# Fitting a nanobody to a prefoldin subunit

A phenylalanine sits in a loop of the target, between a short N-terminal strand and a helix. The target is a prefoldin subunit family protein from Parabasalia, possibly just one domain of it, and the binder is a nanobody.

Target sequence: MTVRREFPEEQKKQYYKLCAEDDRLGDNLAKFSAQLELELRQRRTKYLTRHEISKLNPSVPVYQSCGKAFILDTVPNTLTTLRSDLAQADKHILMIKKTGIHIQAQQAQIKGQINELLRSVLNK

Starting nanobody: QVQLVESGGGLVQAGGSLRLSCAASGRTSGPNAMGWFRQAPGKERESVAAIMSSGDSTHYADSVKGRFTISRDNSKNTVYLQMNSLKPEDTAVYYCAALYVDGRTGGSLAIYWGQGTQVTVSS

Folding the sequences together gives this model.
Amino acid sequence: MTVRREFPEEQKKQYYKLCAEDDRLGDNLAKFSAQLELELRQRRTKYLTRHEISKLNPSVPVYQSCGKAFILDTVPNTLTTLRSDLAQADKHILMIKKTGIHIQAQQAQIKGQINELLRSVLNK
Amino acid sequence: QVQLVESGGGLVQAGGSLRLSCAASGRTSGPNAMGWFRQAPGKERESVAAIMSSGDSTHYADSVKGRFTISRDNSKNTVYLQMNSLKPEDTAVYYCAALYVDGRTGGSLAIYWGQGTQVTVSS
């Protein structure tokens, strides 16, 4: 006959605490994944814009958005600004990826602690 | 009411193989973790292998690593223990255990144990 045993109260509390941390880290990973997708889309837009601007005669006027206004600029200046913006976007993307790897490592550690807790309770 | 039904035990020659099965029933959702434990005469019960439903992670005792494989079929709520290259030291009563959790922030946590199945490995 199958025998039922109660989960020890102290280990039960620890289990719920670890599950909450696992859930919190999962939520953070989802937030960073969404941010990465946005940053990649914005980078792609800037990359394609630079490509199109590079085809223009250098004397053609270029209007750029600046808050609520547009600023008249040149093709060379616009390309310099886009190059700088793309470099900054690449730095942001790298940092988001590094943060995600760190959070994944933390979550793996929490999942390991959950497994060990359950093993220890099953052994009693 | 949760029921654990173990099968597959028996007598086998050293070097042989056996496959243990444990079917869990009595709840719509399957167990969150299942494991196999064994107890030889005069010894304390020890963990043999465990498998988690949520992470698909497995754990093995050092004494069985490489020879035993735990697996599961979630459609049948059944866990298996494939035991290869059996040794006389593996002789024991093998128990299935299942852990059910009704929530991650609160609720009922319960552990269920089967009756055990005898595995005897002769030289």

Structures and binding outcomes here all come from prediction, and none has been measured. Residues are numbered sequentially along each chain, without an antibody numbering scheme.

At the start, the binder's CDR3 loop surrounds that phenylalanine, the target's Phe7, pairs with the strand and reaches the helix bearing Tyr15 and Tyr16. CDR2 meets the target's C-terminal helix around Asn115. Each mutant edits the best design so far and is compared with it.

## CDR3 along the first helix and the strand

The binder's Gly103 only grazes the target's Tyr15 and Tyr16. Is Gly103→Leu a good or a bad idea for binding?

Result: A bad idea; predicted binding drops. The mutant cannot be placed reliably on the target, so no contacts explain the loss. A branched, greasy side chain may suit this spot poorly.

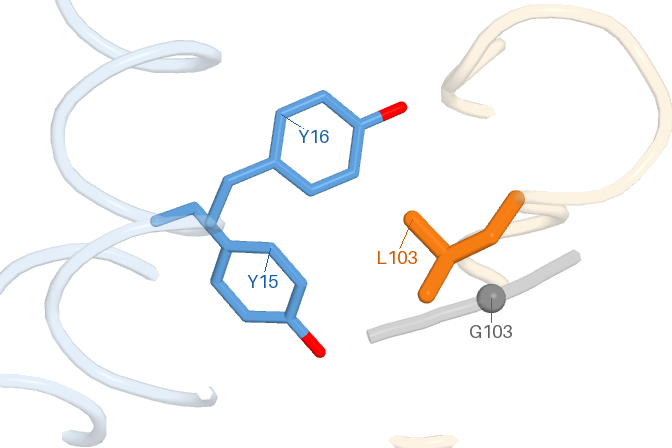
Gly103→Leu beside the target's Tyr15 and Tyr16, with the old residue in gray, the new one in orange and the target's residues in blue. Dashes in these pictures mark polar contacts in a single prediction; the description keeps to bonds found in a majority of the models.

The binder's Tyr112 lies against the target's Thr2 and Arg4, hydrogen-bonding to the latter. After Tyr112→Ile, does the binder attach better?

Result: No, it is predicted to attach about as before, and tyrosine stays. Isoleucine keeps only the Thr2 contact and the pose shifts. The binder's Leu4 loses its backbone hydrogen bond to Thr2, while CDR3 finds new contacts with the target's Tyr16 and Leu122, which may compensate.

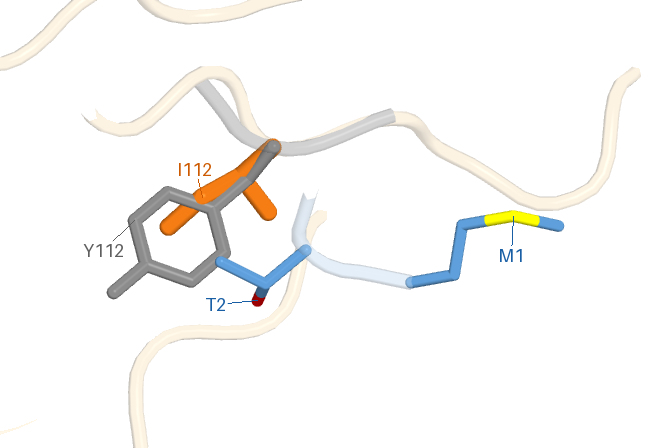
Tyr112→Ile near the target's Met1 and Thr2, with the old binder laid onto the new pose.

The binder's Val101 rests against the target's Tyr15. Does Val101→Trp impair binding?

Result: Yes, predicted binding is impaired, and no dependable arrangement of the complex emerges. The large indole ring probably needs more room than valine's place offers.

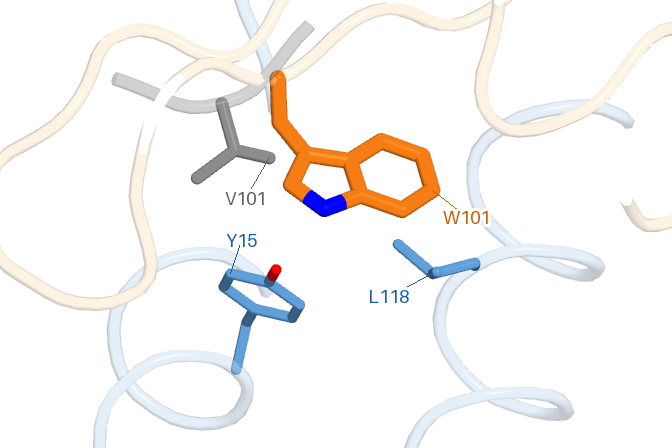
Val101→Trp with the target's Tyr15 and Leu118.

## Between the C-terminal helix and the strand

In CDR2, the binder's Ser54 has no lasting contact with the target. Does the Ser54→Ile mutant bind more tightly or more loosely?

Result: More tightly, by prediction, and it becomes the best design so far. Isoleucine nestles against the target's Lys111, Ile114 and Asn115, and its backbone hydrogen-bonds to Asn115. Covering Ile114 and the nonpolar stem of Lys111 likely outweighs a hydrogen bond lost between the binder's Arg104 and the target's Cys19 backbone.

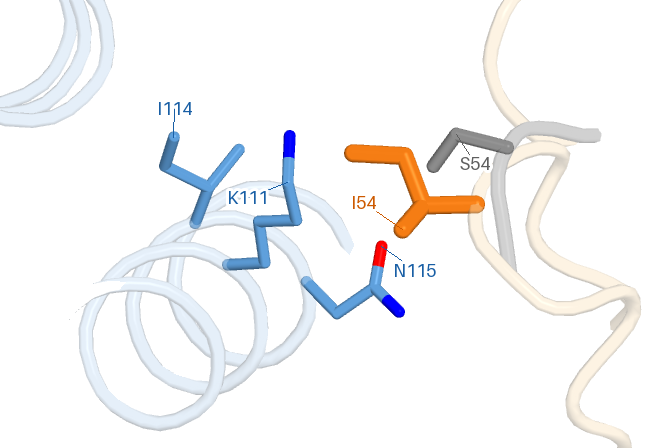
Ser54→Ile with the target's Lys111, Ile114 and Asn115, the old binder laid onto the new pose.

Back in CDR3, the binder's Ser108 brushes the target's Arg4. Ser108→Thr: keep or toss?

Result: Either, as predicted binding is unaffected, so serine remains. Threonine hydrogen-bonds to Arg4, but such a bond may gain little over those both groups could make with water.

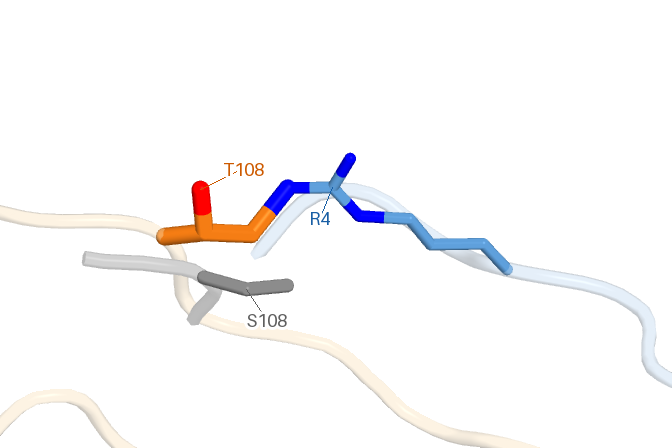
Ser108→Thr beside the target's Arg4.

The binder's Tyr112 still touches the target's Thr2 and hydrogen-bonds to Arg4. Is Tyr112→Met a good or a bad idea?

Result: Neither, really. Computed binding holds steady and the edit is left behind. Methionine touches only Thr2, and backbone hydrogen bonds from the binder's Leu4 and Trp113 to the target's strand disappear. As with isoleucine, the tyrosine's hold on Arg4 looks dispensable.

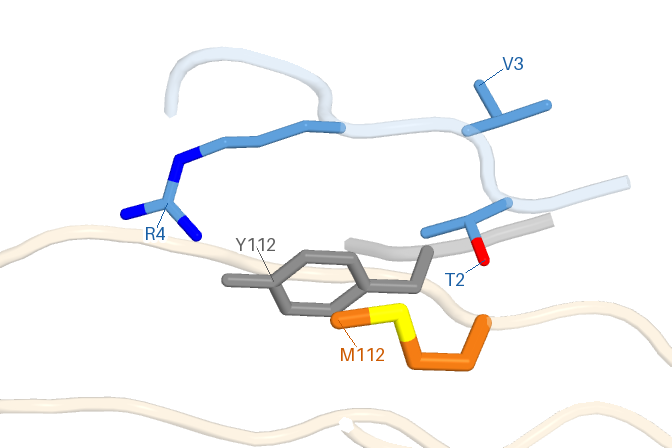
Tyr112→Met with the target's Thr2, Val3 and Arg4.

The binder's Met52 lies across the target's Asn115, Leu118 and Arg119. Does Met52→Phe make it attach better?

Result: No, it is predicted to attach less well, and its position on the target becomes uncertain. A rigid ring may be harder to accommodate than flexible methionine in this particular design, though no contacts are available to confirm that.

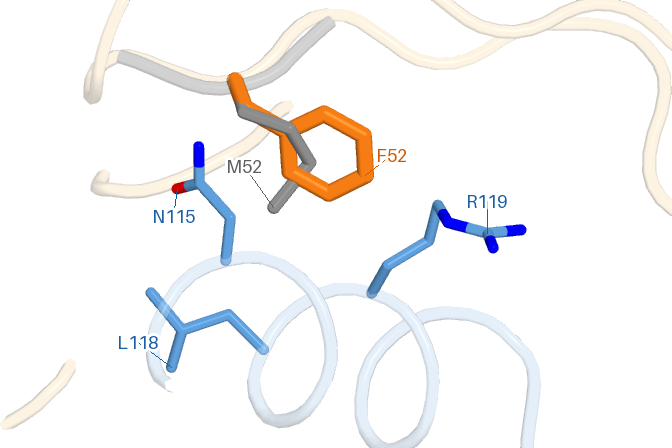
Met52→Phe with the target's Asn115, Leu118 and Arg119.

The binder's His59 leans on the target's Arg119. Does His59→Asp impair binding?

Result: Yes, in the prediction it does, and no trustworthy pose is found. Aspartate might seem a natural partner for arginine, but it is shorter than histidine and lacks a ring to lean with. The target's nearby Glu116 could also repel it.

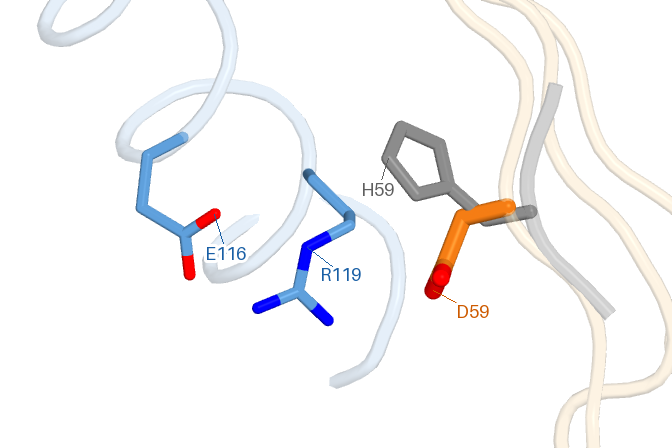
His59→Asp near the target's Glu116 and Arg119.

## The acidic patch and the hydrophobic centre

The binder's Arg104 touches the target's Cys19 and forms a salt bridge with Asp23. Does the Arg104→Tyr mutant bind more tightly or more loosely?

Result: Neither; it is expected to bind about as well, and arginine is retained. Tyrosine merely skims the target's Tyr16 and Asp23. The salt bridge seems to contribute little, perhaps because water competes for both charges.

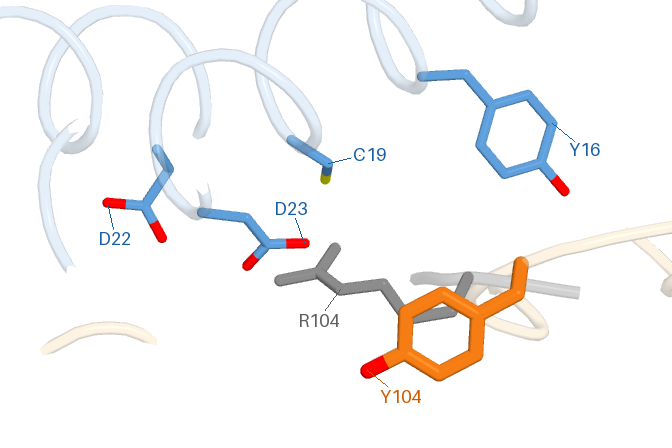
Arg104→Tyr with the target's Tyr16, Cys19, Asp22 and Asp23.

The binder's Leu99 sits among the target's Phe7, Leu118, Val121 and Leu122. Leu99→Ile: keep or toss?

Result: Keep; predicted binding improves, making this the best design so far, with Ile54 carried along. Isoleucine touches the same residues, and the binder's Arg104 regains its hydrogen bond to the target's Cys19 backbone. The contacts hardly explain the gain. Branching closer to the backbone may fit this hydrophobic cluster better or steady the base of CDR3.

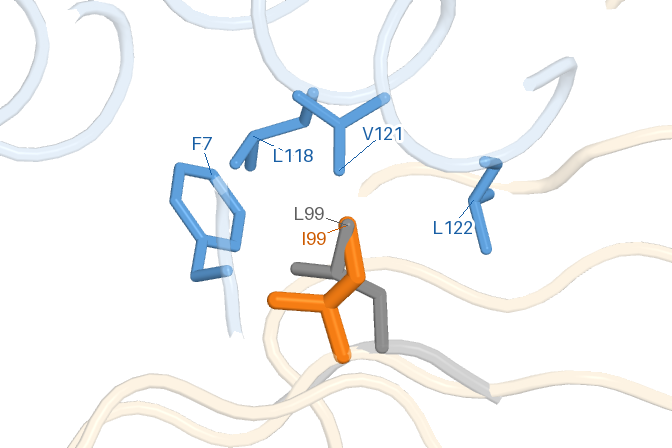
Leu99→Ile among the target's Phe7, Leu118, Val121 and Leu122.

The binder's Gly103 now makes only glancing contact with the target's Tyr16. Is Gly103→Arg a good or a bad idea?

Result: Neither; modelled binding holds steady, so glycine stays. The new arginine touches the target's Cys19 and forms salt bridges with Asp22 and Asp23, while the binder's Arg104 lets go of Cys19. This looks like one arginine taking over another's job. It also suggests that size alone was not leucine's problem here, although the surrounding design has since changed.

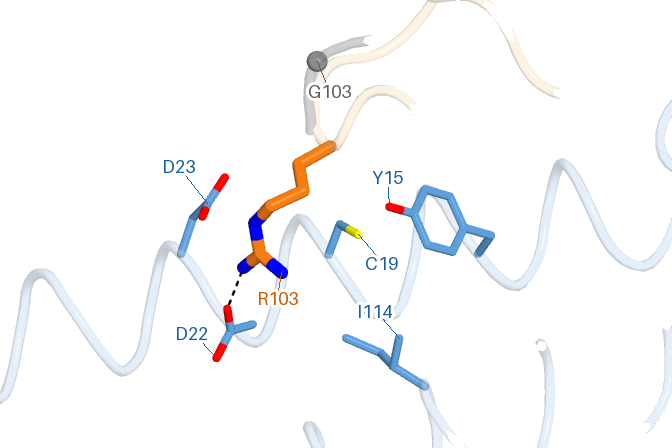
Gly103→Arg with the target's Tyr15, Cys19, Asp22 and Asp23, the old binder laid onto the new pose.

The binder's Met52 still spans the target's Asn115, Leu118 and Arg119. With Ile99 now present, does Met52→Phe make it attach better?

Result: No, predicted attachment is about as before, and methionine is kept. This time phenylalanine reaches the same target residues, so the ring can fit. Its earlier cost may depend on the rest of the binder, or reflect uncertainty in the prediction.

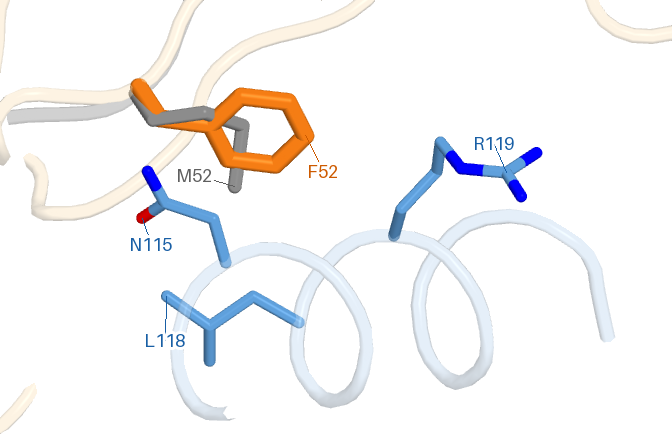
Met52→Phe in the Ile99 design, with the target's Asn115, Leu118 and Arg119.

## CDR3 beside the strand and the Phe7 loop

The binder's Ala110 sits against the target's Arg4. Does Ala110→Ser impair binding?

Result: No; predicted binding is left intact, but with no gain alanine stays. Serine hydrogen-bonds to Arg4 as the binder's Ser108 gives up its own bond there, and the binder's Leu109 loses a backbone bond to the target's Phe7. The changes appear to balance.

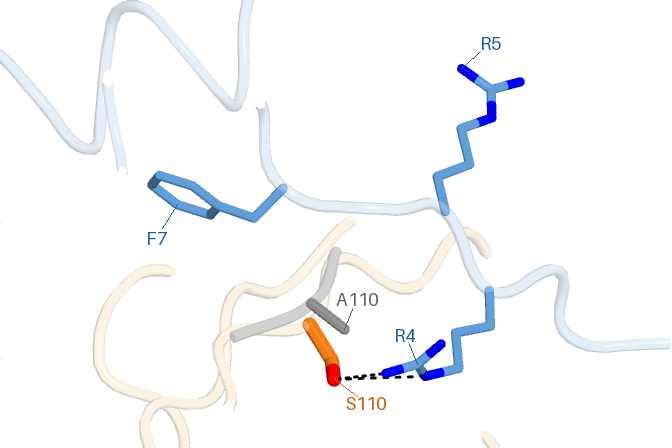
Ala110→Ser with the target's Arg4, Arg5 and Phe7.

The binder's Ile111 pairs backbone to backbone with the target's Arg5, and its side chain meets Phe7 and Val121. Does the Ile111→Arg mutant bind more tightly or more loosely?

Result: Neither; computed binding is about equal, and the edit is not adopted. Arginine keeps the backbone bond and touches the target's Leu122 instead. Its charge comes close to the target's Arg5, but the binder's Arg45 no longer does, which may offset the repulsion.

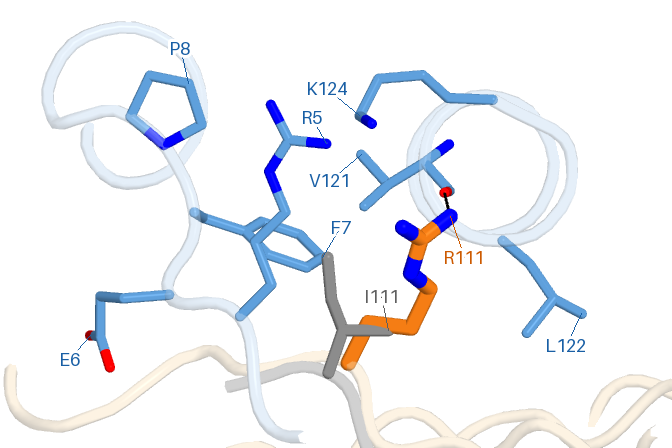
Ile111→Arg with the target's Arg5, Phe7, Val121 and Leu122.

The binder's Ser108 now hydrogen-bonds to the target's Arg4. Ser108→Asp: keep or toss?

Result: Either; predicted binding is unaffected, and serine again remains. Aspartate forms a salt bridge with Arg4, while the backbone bond between the binder's Leu109 and the target's Phe7 goes. As with threonine, a polar partner for Arg4 seems to buy little.

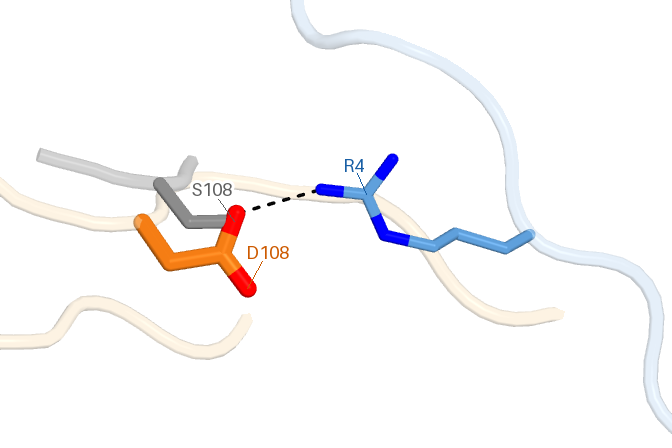
Ser108→Asp beside the target's Arg4.

The binder's Ile111 still contacts the target's Arg5, Phe7 and Val121. Is Ile111→Leu a good or a bad idea?

Result: Neither. Expected binding holds steady, and isoleucine stays. Leucine loses the Phe7 and Val121 contacts but keeps the backbone bond to Arg5. All three residues tried here share that bond, suggesting it matters more than the side chain.

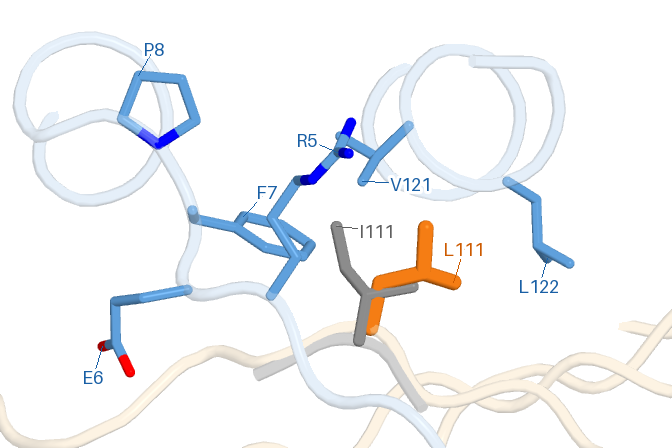
Ile111→Leu with the target's Arg5, Phe7, Val121 and Leu122.

The binder's Leu109 lies against the target's Phe7, Lys12 and Tyr15, with a backbone hydrogen bond to Phe7. After Leu109→Gly, does the binder attach better?

Result: Yes, it is predicted to attach better, and the edit is carried forward. Glycine keeps only the backbone bond. However, the binder's Val101 now reaches the target's Phe7 and Tyr16, and the binder's Asn32 hydrogen-bonds to the target's Tyr15. Removing the side chain probably lets these neighbours settle closer, outweighing contacts lost from the binder's Met52 and Ser108.

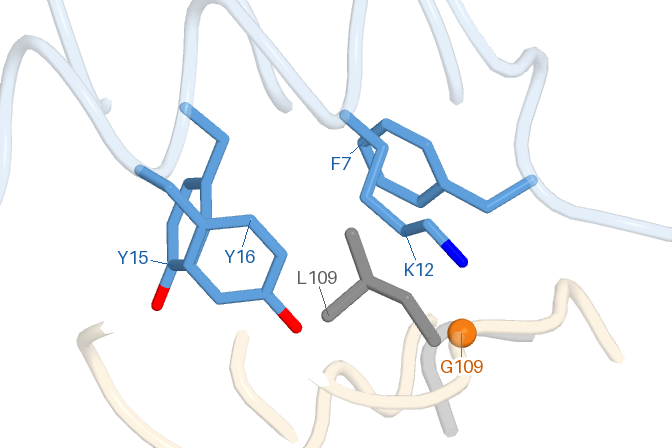
Leu109→Gly with the target's Phe7, Lys12, Tyr15 and Tyr16.

## What this target wants from a binder

The best design overall carries Ser54→Ile + Leu99→Ile + Leu109→Gly. It is predicted to bind far better than the starting nanobody, with a confidently modelled interface.

Final sequence: QVQLVESGGGLVQAGGSLRLSCAASGRTSGPNAMGWFRQAPGKERESVAAIMSIGDSTHYADSVKGRFTISRDNSKNTVYLQMNSLKPEDTAVYYCAAIYVDGRTGGSGAIYWGQGTQVTVSS

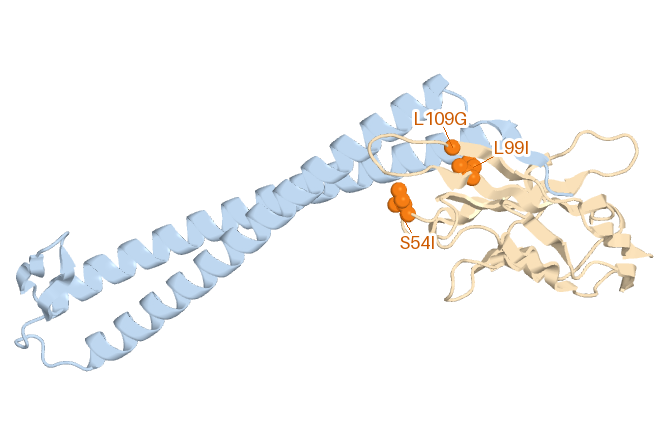
The final complex, with the target in pale blue, the binder in pale orange and the side chains that differ from the start as orange spheres.

The predictions favor well-fitted nonpolar side chains. Isoleucine at binder position 99 suits the target's Phe7, Leu118, Val121 and Leu122, and isoleucine at 54 covers the target's Lys111 and Ile114. Near the target's Tyr15 and Tyr16, they favor a compact valine at binder position 101 and glycine at 109.

The best model also pairs the backbones of binder positions 109, 111 and 113 with the target's Phe7, Arg5 and Val3. The side chains at binder positions 104, 108, 110, 111 and 112 tolerate the changes tried, and new hydrogen bonds or salt bridges to the target's Arg4, Asp22 or Asp23 bring no predicted net gain.

The predictions argue against tryptophan at binder position 101, leucine at 103 and aspartate at 59, where histidine serves better against the target's Arg119. At 52, methionine is the safer choice, since phenylalanine at best matches it.